Student: A phenylalanine sits on a helix of this target, between nonpolar and positively charged neighbours. How does a nanobody fit around it? The target is a YafQ family toxin of a type II toxin-antitoxin system, from Verrucomicrobiota.

Target sequence: MRRLVRTSQFKRDFKKRILIAADEVALADVLDRLVAGAPFEPRHRDHSVKGTRDRIRDCHVKSDLVLLYQIEGDIVILRRLGTHSDLFE

Starting nanobody: QVQLQESGGGLVQAGGSLRLSCAASGGTRYVSAMAWFRQAPGKAREFAAGITIGSGRTDYEDSVKGRFTISRDNAKNTMYLQMNSLKPEDTAVYYCAADLFGDSDEPIREEDMYYWGKGTQVTVSS

Backbone model:
């Protein structure tokens, strides 16, 4: 079982976005899987972000909602939340 | 979405007691902390008491320590504030607030609160 830790930037991303209920449910499902170490489904398209040393991973919570996260031992670090455009452009 | 509903406010004589309730409903699975903030007329809103959901750690503003007790009923997703030995200075609107996805070791901060209730008035007469 892993523990969730969030960065200051994740807090800002989360507060700015104002998620609808469906987004909160989808995010909760992803976080449950990360905490439990359970596999993602193909629709999550979980993969590493190229060009970073920090082993940051990209998970599609929904088609237009991306979570950037990192696993360090028993800690899941929540780094960013937003659209692909928000996070990469 | 989390909805927060406060109740239990009112008018009370100095030295009296009130118990505030804040019921959380909706998508409460990842609520990580809940807190009471208060705002007296013409003053900034300030932290009064808070509780982390996972660890149950409580924290209090110095002026309420020993008089206020925060608690939570996990089964009902309801937070309580028992307010004893009330003073006129405790007169304020009391707001329930909730944070999501926080760590149990993280301080409870006003700027991190994501959901807010509408507030309940507490008036302490001399």
């Amino acid at each position: 079982m892993r523990r969730l830790v969030r960065t200051s930037q994740f807090k800002r991303d989360f507060k700015k976005r104002i998620l609808i209920a469906a987004d909160e449910v989808a995010l909760a499902d992803v976080l449950d899987r990360l905490v439990a170490g359970a596999p993602f489904e193909p629709r999550h398209r979980d993969h590493s972000v190229k060009g970073t040393r920090d082993r940051i991973r990209d998970c599609h919570v929904k088609s237009d909602l991306v979570l950037l996260y990192q696993i360090e031992g028993d800690i899941v670090i929540l780094r960013r939340l937003g659209t692909h455009s928000d996070l990469f452009e | 979405q989390v909805q927060l509903q406060e109740s239990g406010g009112g008018l009370v004589q100095a030295g009296g007691s009130l118990r505030l309730s804040c019921a959380a409903s909706g998508g409460t699975r990842y609520v990580s902390a809940m807190a009471w903030f208060r705002q007296a007329p013409g003053k900034a809103r300030e932290f009064a008491a808070g509780i982390t959901i996972g660890s149950g750690r409580t924290d209090y503003e110095d002026s309420v320590k020993g008089r206020f007790t925060i608690s939570r009923d996990n089964a009902k997703n309801t937070m309580y504030l028992q307010m004893n030995s009330l003073k006129p200075e405790d007169t304020a609107v009391y707001y329930c607030a909730a944070d999501l996805f926080g760590d149990s070791d993280e301080p409870i901060r006003e700027e991190d609160m994501y959901y807010w209730g509408k507030g309940t008035q507490v008036t302490v007469s001399s």

Tutor: That is target Phe14, numbering each chain sequentially rather than by an antibody scheme. The binder's CDR3 loop meets it and nearby Arg6 and Lys11, while CDR1 reaches target Asp32. All structures and binding effects here are computed, not measured.

Student: The starting design is the current lead. Rate binder Tyr114 to Lys, in CDR3, as positive, negative or null for affinity.

Tutor: Null, the prediction suggests. Tyrosine rests against target Phe14 and Lys15 and hydrogen-bonds to Leu19's backbone. Lysine still touches Phe14 and bonds to the Phe14 and Arg17 backbones instead, apparently an even trade.

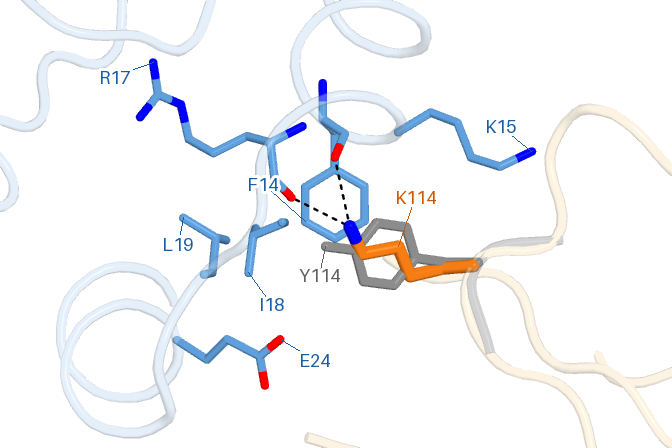
Tyr114 to Lys near target Phe14, Lys15, Arg17 and Leu19, with the old side chain gray, the new one orange and target residues blue. Dashes in these pictures mark polar contacts in a single prediction; the text goes by what most predictions agree on, which may be fewer bonds.

Student: Is the effect of Arg29 to Lys in CDR1, with Asp99 to Glu in CDR3, positive, negative or null?

Tutor: Negative for predicted affinity. Both salt bridges survive, to target Asp32 and Arg6 respectively, so the contacts leave the decline unexplained.

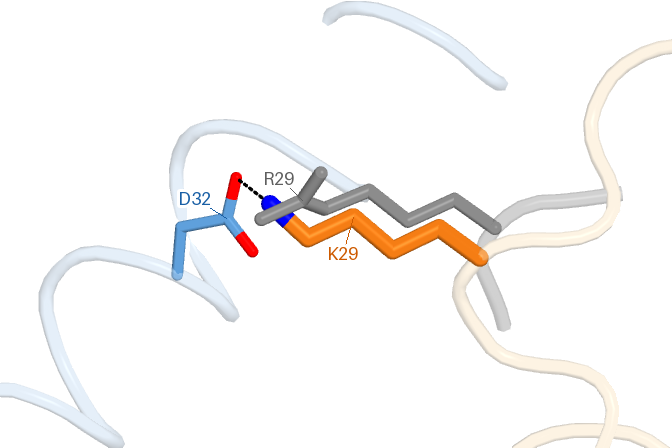
Arg29 to Lys beside target Asp32.

Student: What is the impact of Leu100 to Val with Asp103 to Gly, both in CDR3?

Tutor: Predicted binding strength increases, and this becomes the current lead. Valine keeps leucine's contact with target Phe14 and backbone hydrogen bond to Arg6. Glycine gives up a salt bridge to target Arg3 and just grazes Leu4. Its flexibility may help the loop settle, but either substitution could be responsible.

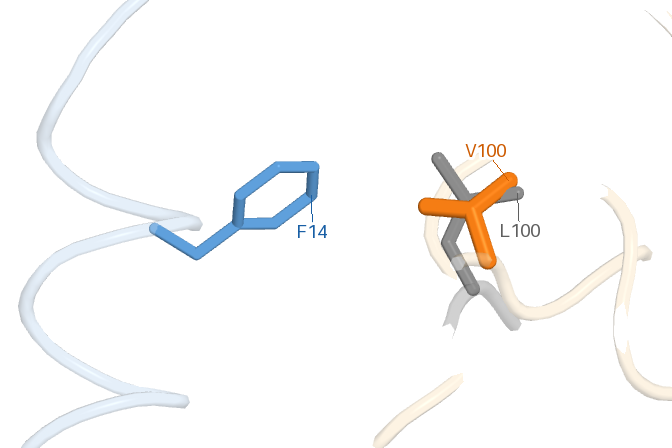
Leu100 to Val beside target Phe14.

Student: Does neighbouring Gly102 to Ala strengthen the hold?

Tutor: No, modelled binding stays roughly where it was, so glycine remains. Both residues merely brush target Arg6, and a methyl group seems tolerated.

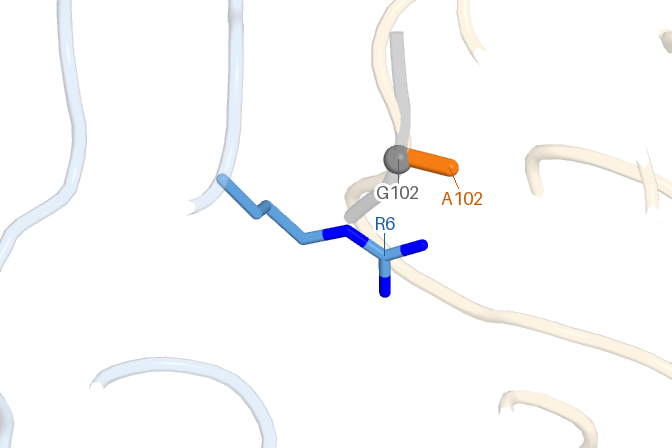
Gly102 to Ala beside target Arg6.

Student: True or false: Gly103 to Lys strengthens binding.

Tutor: False; predicted binding gets much weaker. Lysine leans on target Val5, and binder Glu106 loses a hydrogen bond to target Arg6's backbone. A long, positive side chain may be unwelcome near the target's arginines.

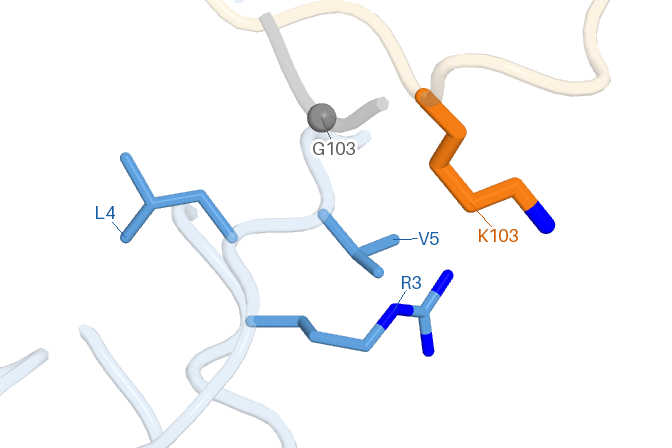
Gly103 to Lys near target Arg3, Leu4 and Val5.

Student: How would you rate Ser55 to Asn, in CDR2?

Tutor: Positive, by prediction, and it joins the current lead. Neither residue has a lasting contact with the target. Binder Phe101 gains contact with target Glu24, and binder Glu106 nestles against Arg6, so any benefit is presumably indirect.

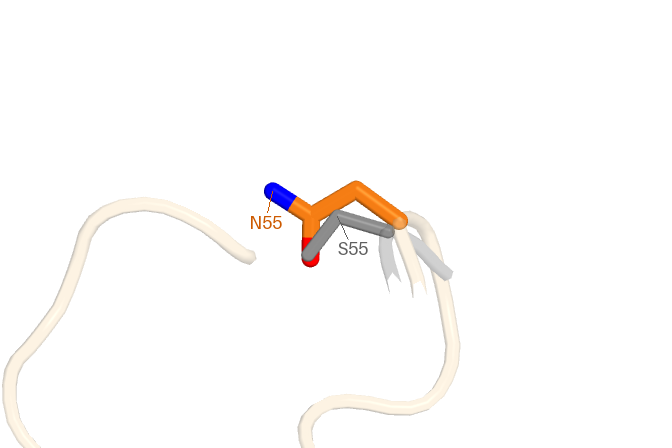
Ser55 to Asn, with no target residue close enough to draw.

Student: What is the effect of Asp99 to Glu with Phe101 to Trp, in CDR3?

Tutor: Strongly negative for predicted affinity. Glutamate keeps the bridge to target Arg6. Phenylalanine lies in a greasy patch formed by target Phe14, Leu27, Ala28 and Leu31; tryptophan also reaches Leu4, while binder Tyr30 loses target Glu24 and Val25. The larger ring may crowd the site, though Glu99 has now appeared in both weakened pairs.

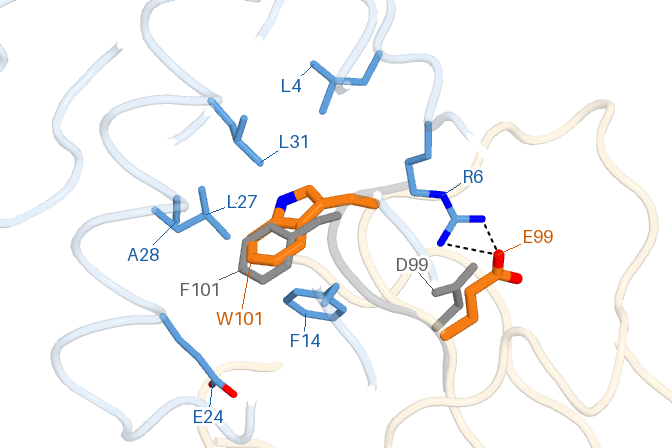
Phe101 to Trp and Asp99 to Glu, with target Arg6, Phe14, Leu27 and Leu31.

Student: Identify the impact of Arg29 to Lys with Tyr114 to Pro.

Tutor: Computed binding strength decreases. This time lysine loses the bridge to target Asp32, and proline keeps Phe14 but lets go of Lys15. Either loss could matter.

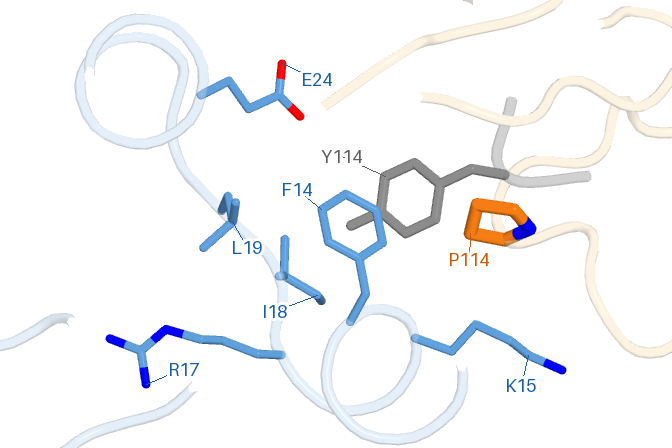
Tyr114 to Pro near target Phe14 and Lys15.

Student: Does Phe101 to Tyr with Pro107 to Glu, also in CDR3, tighten the grip?

Tutor: No, predicted binding is about the same, and neither is kept. Tyrosine retains target Phe14, Leu27 and Leu31, trading Glu24 and Ala28 for Phe10. Position 107 stays clear of the target throughout.

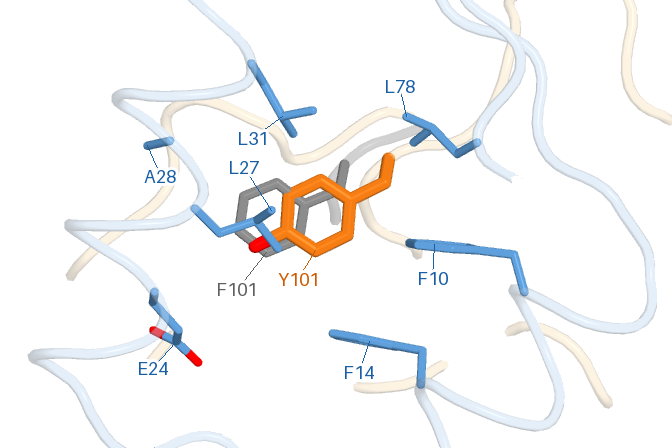
Phe101 to Tyr among target Phe10, Phe14, Leu27 and Leu31.

Student: True or false: Tyr30 to Asn in CDR1, with Phe101 to Arg and Glu106 to Asp in CDR3, improves binding.

Tutor: False; modelled binding is far weaker. Asparagine only skims the target's Glu24 and Ala28, which tyrosine covered. Arginine bridges to target Asp32 but keeps only Leu31 of the greasy patch. Aspartate retains the Arg6 salt bridge without glutamate's other contacts there. Losing both rings is a plausible cause.

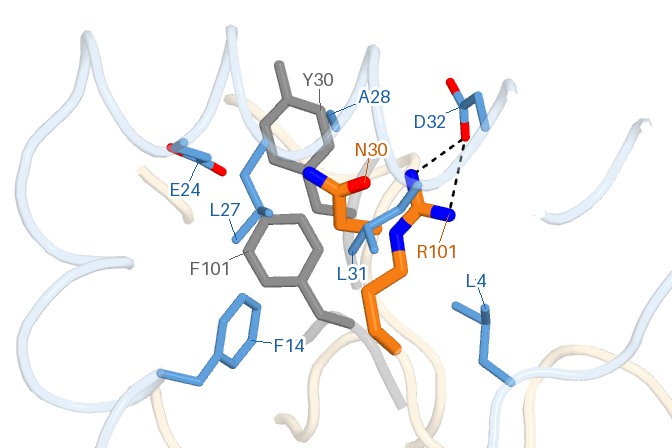
Phe101 to Arg and Tyr30 to Asn near target Phe14, Ala28, Leu31 and Asp32.

Student: How does Pro107 to Glu rate alone?

Tutor: Negative, in the prediction. Neither residue engages the target, but binder Tyr114 slips off target Lys15. Proline's rigidity may support the loop, and Tyr101 may have offset its loss earlier.

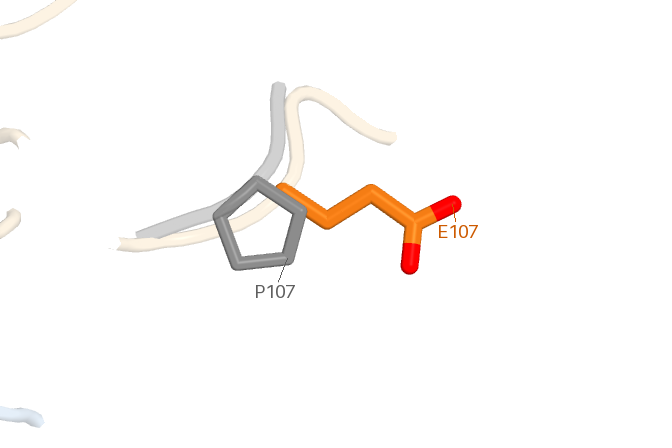
Pro107 to Glu, with no target residue close enough to draw.

Student: Is Gly102 to Ser positive, negative or null?

Tutor: Negative for expected affinity. Glycine lightly touches target Leu4 and Arg6, serine only Arg6. Alanine was tolerated in an earlier lead, so the hydroxyl may be at fault, but the contacts don't show why.

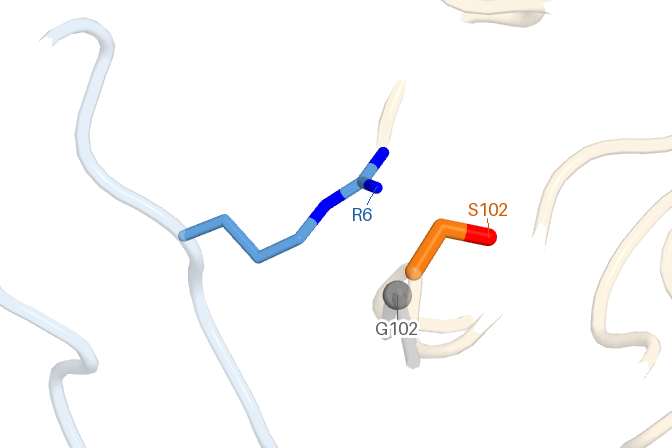
Gly102 to Ser beside target Arg6.

Student: What is the impact of Phe101 to Val with Tyr114 to Leu?

Tutor: Predicted binding strength falls sharply. Leucine preserves the contacts with target Phe14 and Lys15. Valine reaches target Phe10 but loses Glu24, Leu27 and Ala28, so it may underfill the patch, although this trial cannot separate the substitutions.

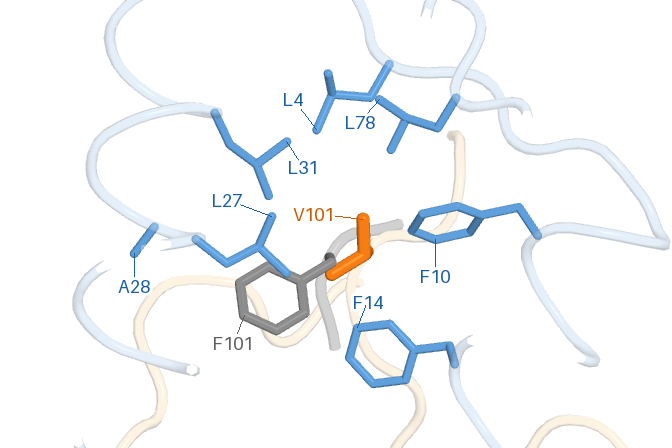
Phe101 to Val among target Phe10, Phe14, Leu27 and Leu31.

Student: Do Arg29 to Ser, Phe101 to Leu and Tyr114 to Pro together strengthen the hold?

Tutor: No, computed binding gets weaker. Serine abandons target Asp32, and proline again loses Lys15. Leucine touches target Arg6, Phe10 and Leu31 but leaves Phe14 and Leu27. The blame could be shared.

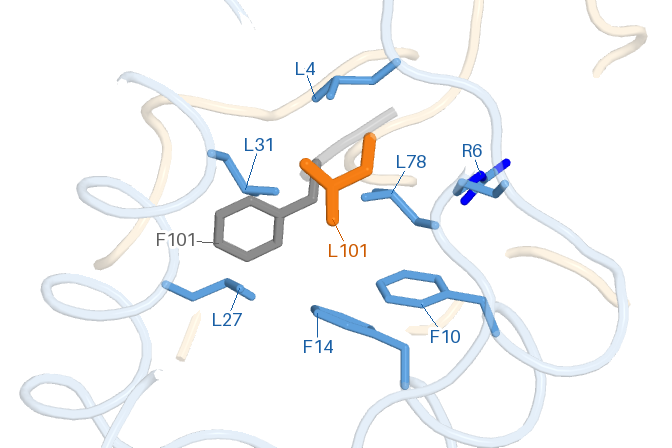
Phe101 to Leu near target Arg6, Phe10, Phe14 and Leu31.

Student: True or false: Thr52 to Val in CDR2, with Phe101 to Tyr and Ser104 to Asp in CDR3, strengthens binding.

Tutor: True, predicted binding improves, and all three enter the current lead. Tyrosine again adds target Phe10, while binder Tyr30 shifts toward target Leu4, Leu31 and Asp32's backbone. Positions 52 and 104 make no lasting target contact before or after. The aromatic fit is an appealing explanation, but no trial isolates it.

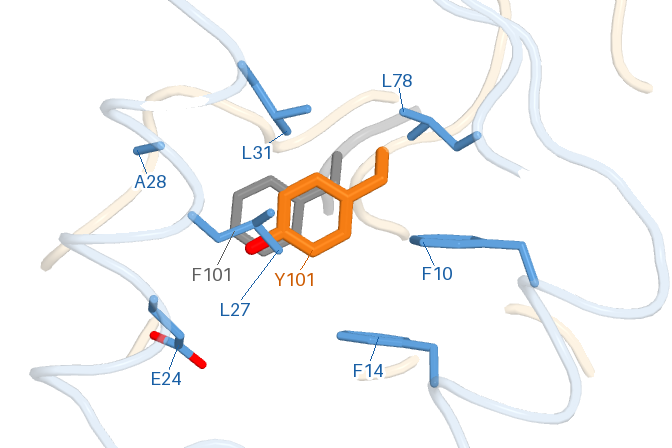
Phe101 to Tyr among target Phe10, Phe14, Leu27 and Leu31.

Student: Rate Val100 to Ala.

Tutor: Strongly negative, the prediction says. The backbone bond to target Arg6 persists, but the Phe14 contact vanishes. Leucine and valine both reach that ring; alanine seems too short.

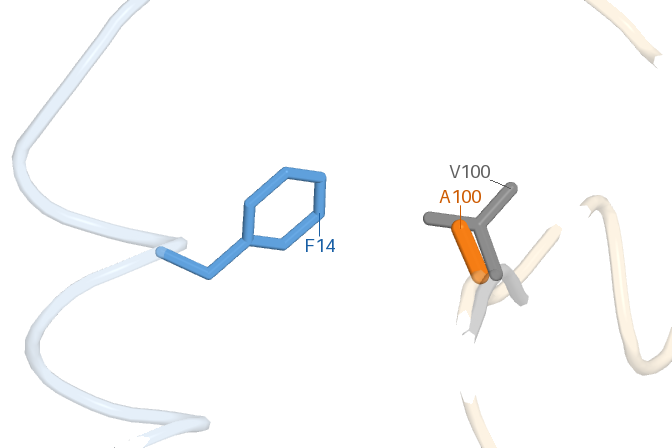
Val100 to Ala beside target Phe14.

Student: What is the effect of Tyr115 to Glu, in CDR3?

Tutor: Very negative for modelled affinity. Tyrosine hydrogen-bonds to target Glu24. Glutamate loses that bond and, sharing Glu24's charge, is probably repelled.

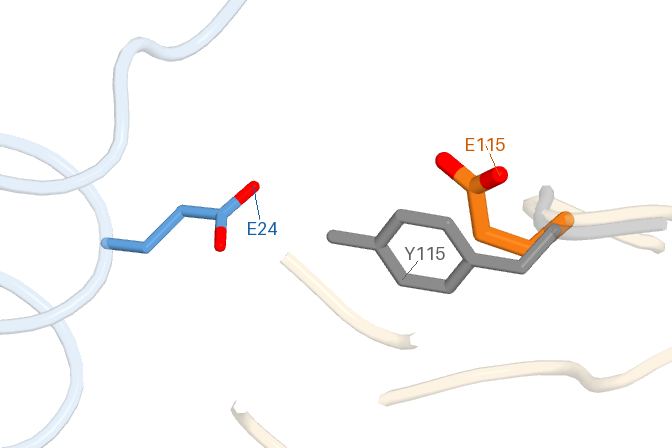
Tyr115 to Glu beside target Glu24.

Student: Identify the impact of Tyr101 to Arg.

Tutor: Predicted binding strength drops steeply. Arginine still lies along target Phe14, Leu27 and Leu31 and bonds to Glu24's backbone, but loses Phe10. Placing a charge in nonpolar surroundings likely costs more than the new bond repays.

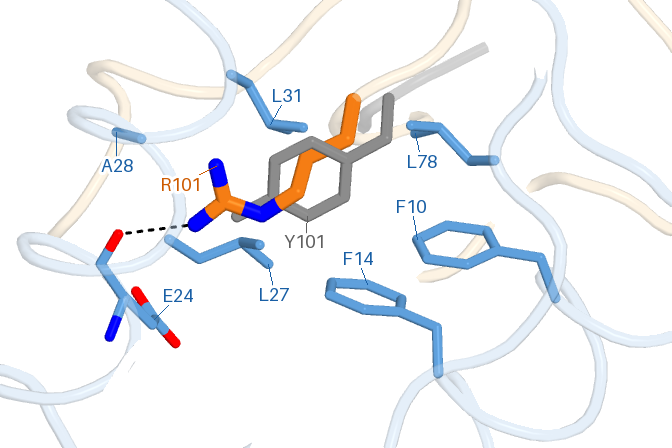
Tyr101 to Arg among target Phe10, Phe14, Glu24, Leu27 and Leu31.

Student: Does Asp112 to Gly, in CDR3, strengthen the hold?

Tutor: No, computed binding gets much weaker. Aspartate rests against target Lys11 and forms a salt bridge with it. Glycine does neither, which suggests that this charge pair is an anchor.

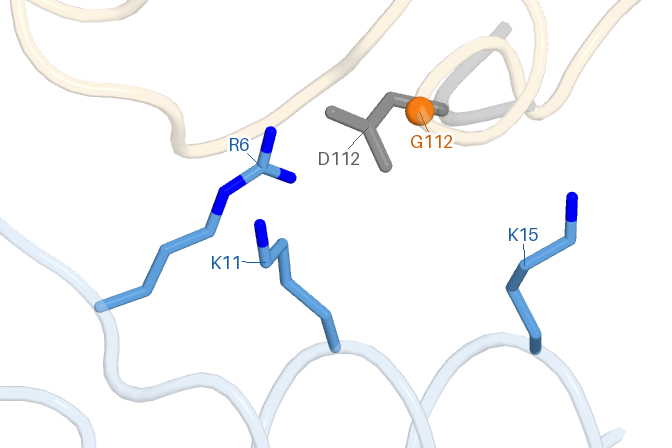
Asp112 to Gly near target Arg6, Lys11 and Lys15.

Student: Which design comes out best overall?

Tutor: The current lead, carrying Thr52 to Val, Ser55 to Asn, Leu100 to Val, Phe101 to Tyr, Asp103 to Gly and Ser104 to Asp. It is predicted to bind far better than the start, with a confidently modelled interface.

Final nanobody: QVQLQESGGGLVQAGGSLRLSCAASGGTRYVSAMAWFRQAPGKAREFAAGIVIGNGRTDYEDSVKGRFTISRDNAKNTMYLQMNSLKPEDTAVYYCAADVYGGDDEPIREEDMYYWGKGTQVTVSS

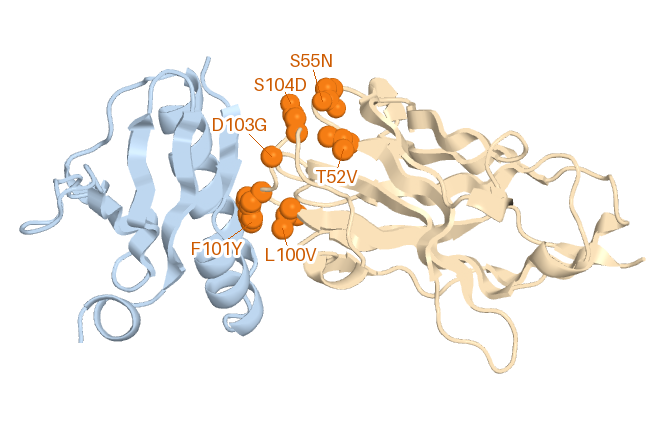
The final complex, with the target pale blue, the binder pale orange and side chains that differ from the start as orange spheres.

Student: So what does this target want from a binder?

Tutor: The predictions favor a nonpolar centre with matched polar partners around it. Binder position 101 suits tyrosine or phenylalanine, lying against target Phe14, Leu27 and Leu31, and position 100 needs enough nonpolar bulk to reach Phe14. Position 114 also touches that ring but accepts lysine as well as tyrosine.

Around the centre, they favor binder Asp112 against target Lys11 and binder Tyr115 bonding to target Glu24. Binder Asp99 and Glu106 pair with target Arg6, and binder Arg29 and Tyr30 meet target Asp32, though these were only changed in combinations.

They disfavor arginine at 101, alanine at 100, lysine at 103, glycine at 112 and glutamate at 115, and more mildly serine at 102 and glutamate at 107. Tryptophan, valine and leucine at 101, and proline at 114, are also suspect, but appear only alongside other substitutions.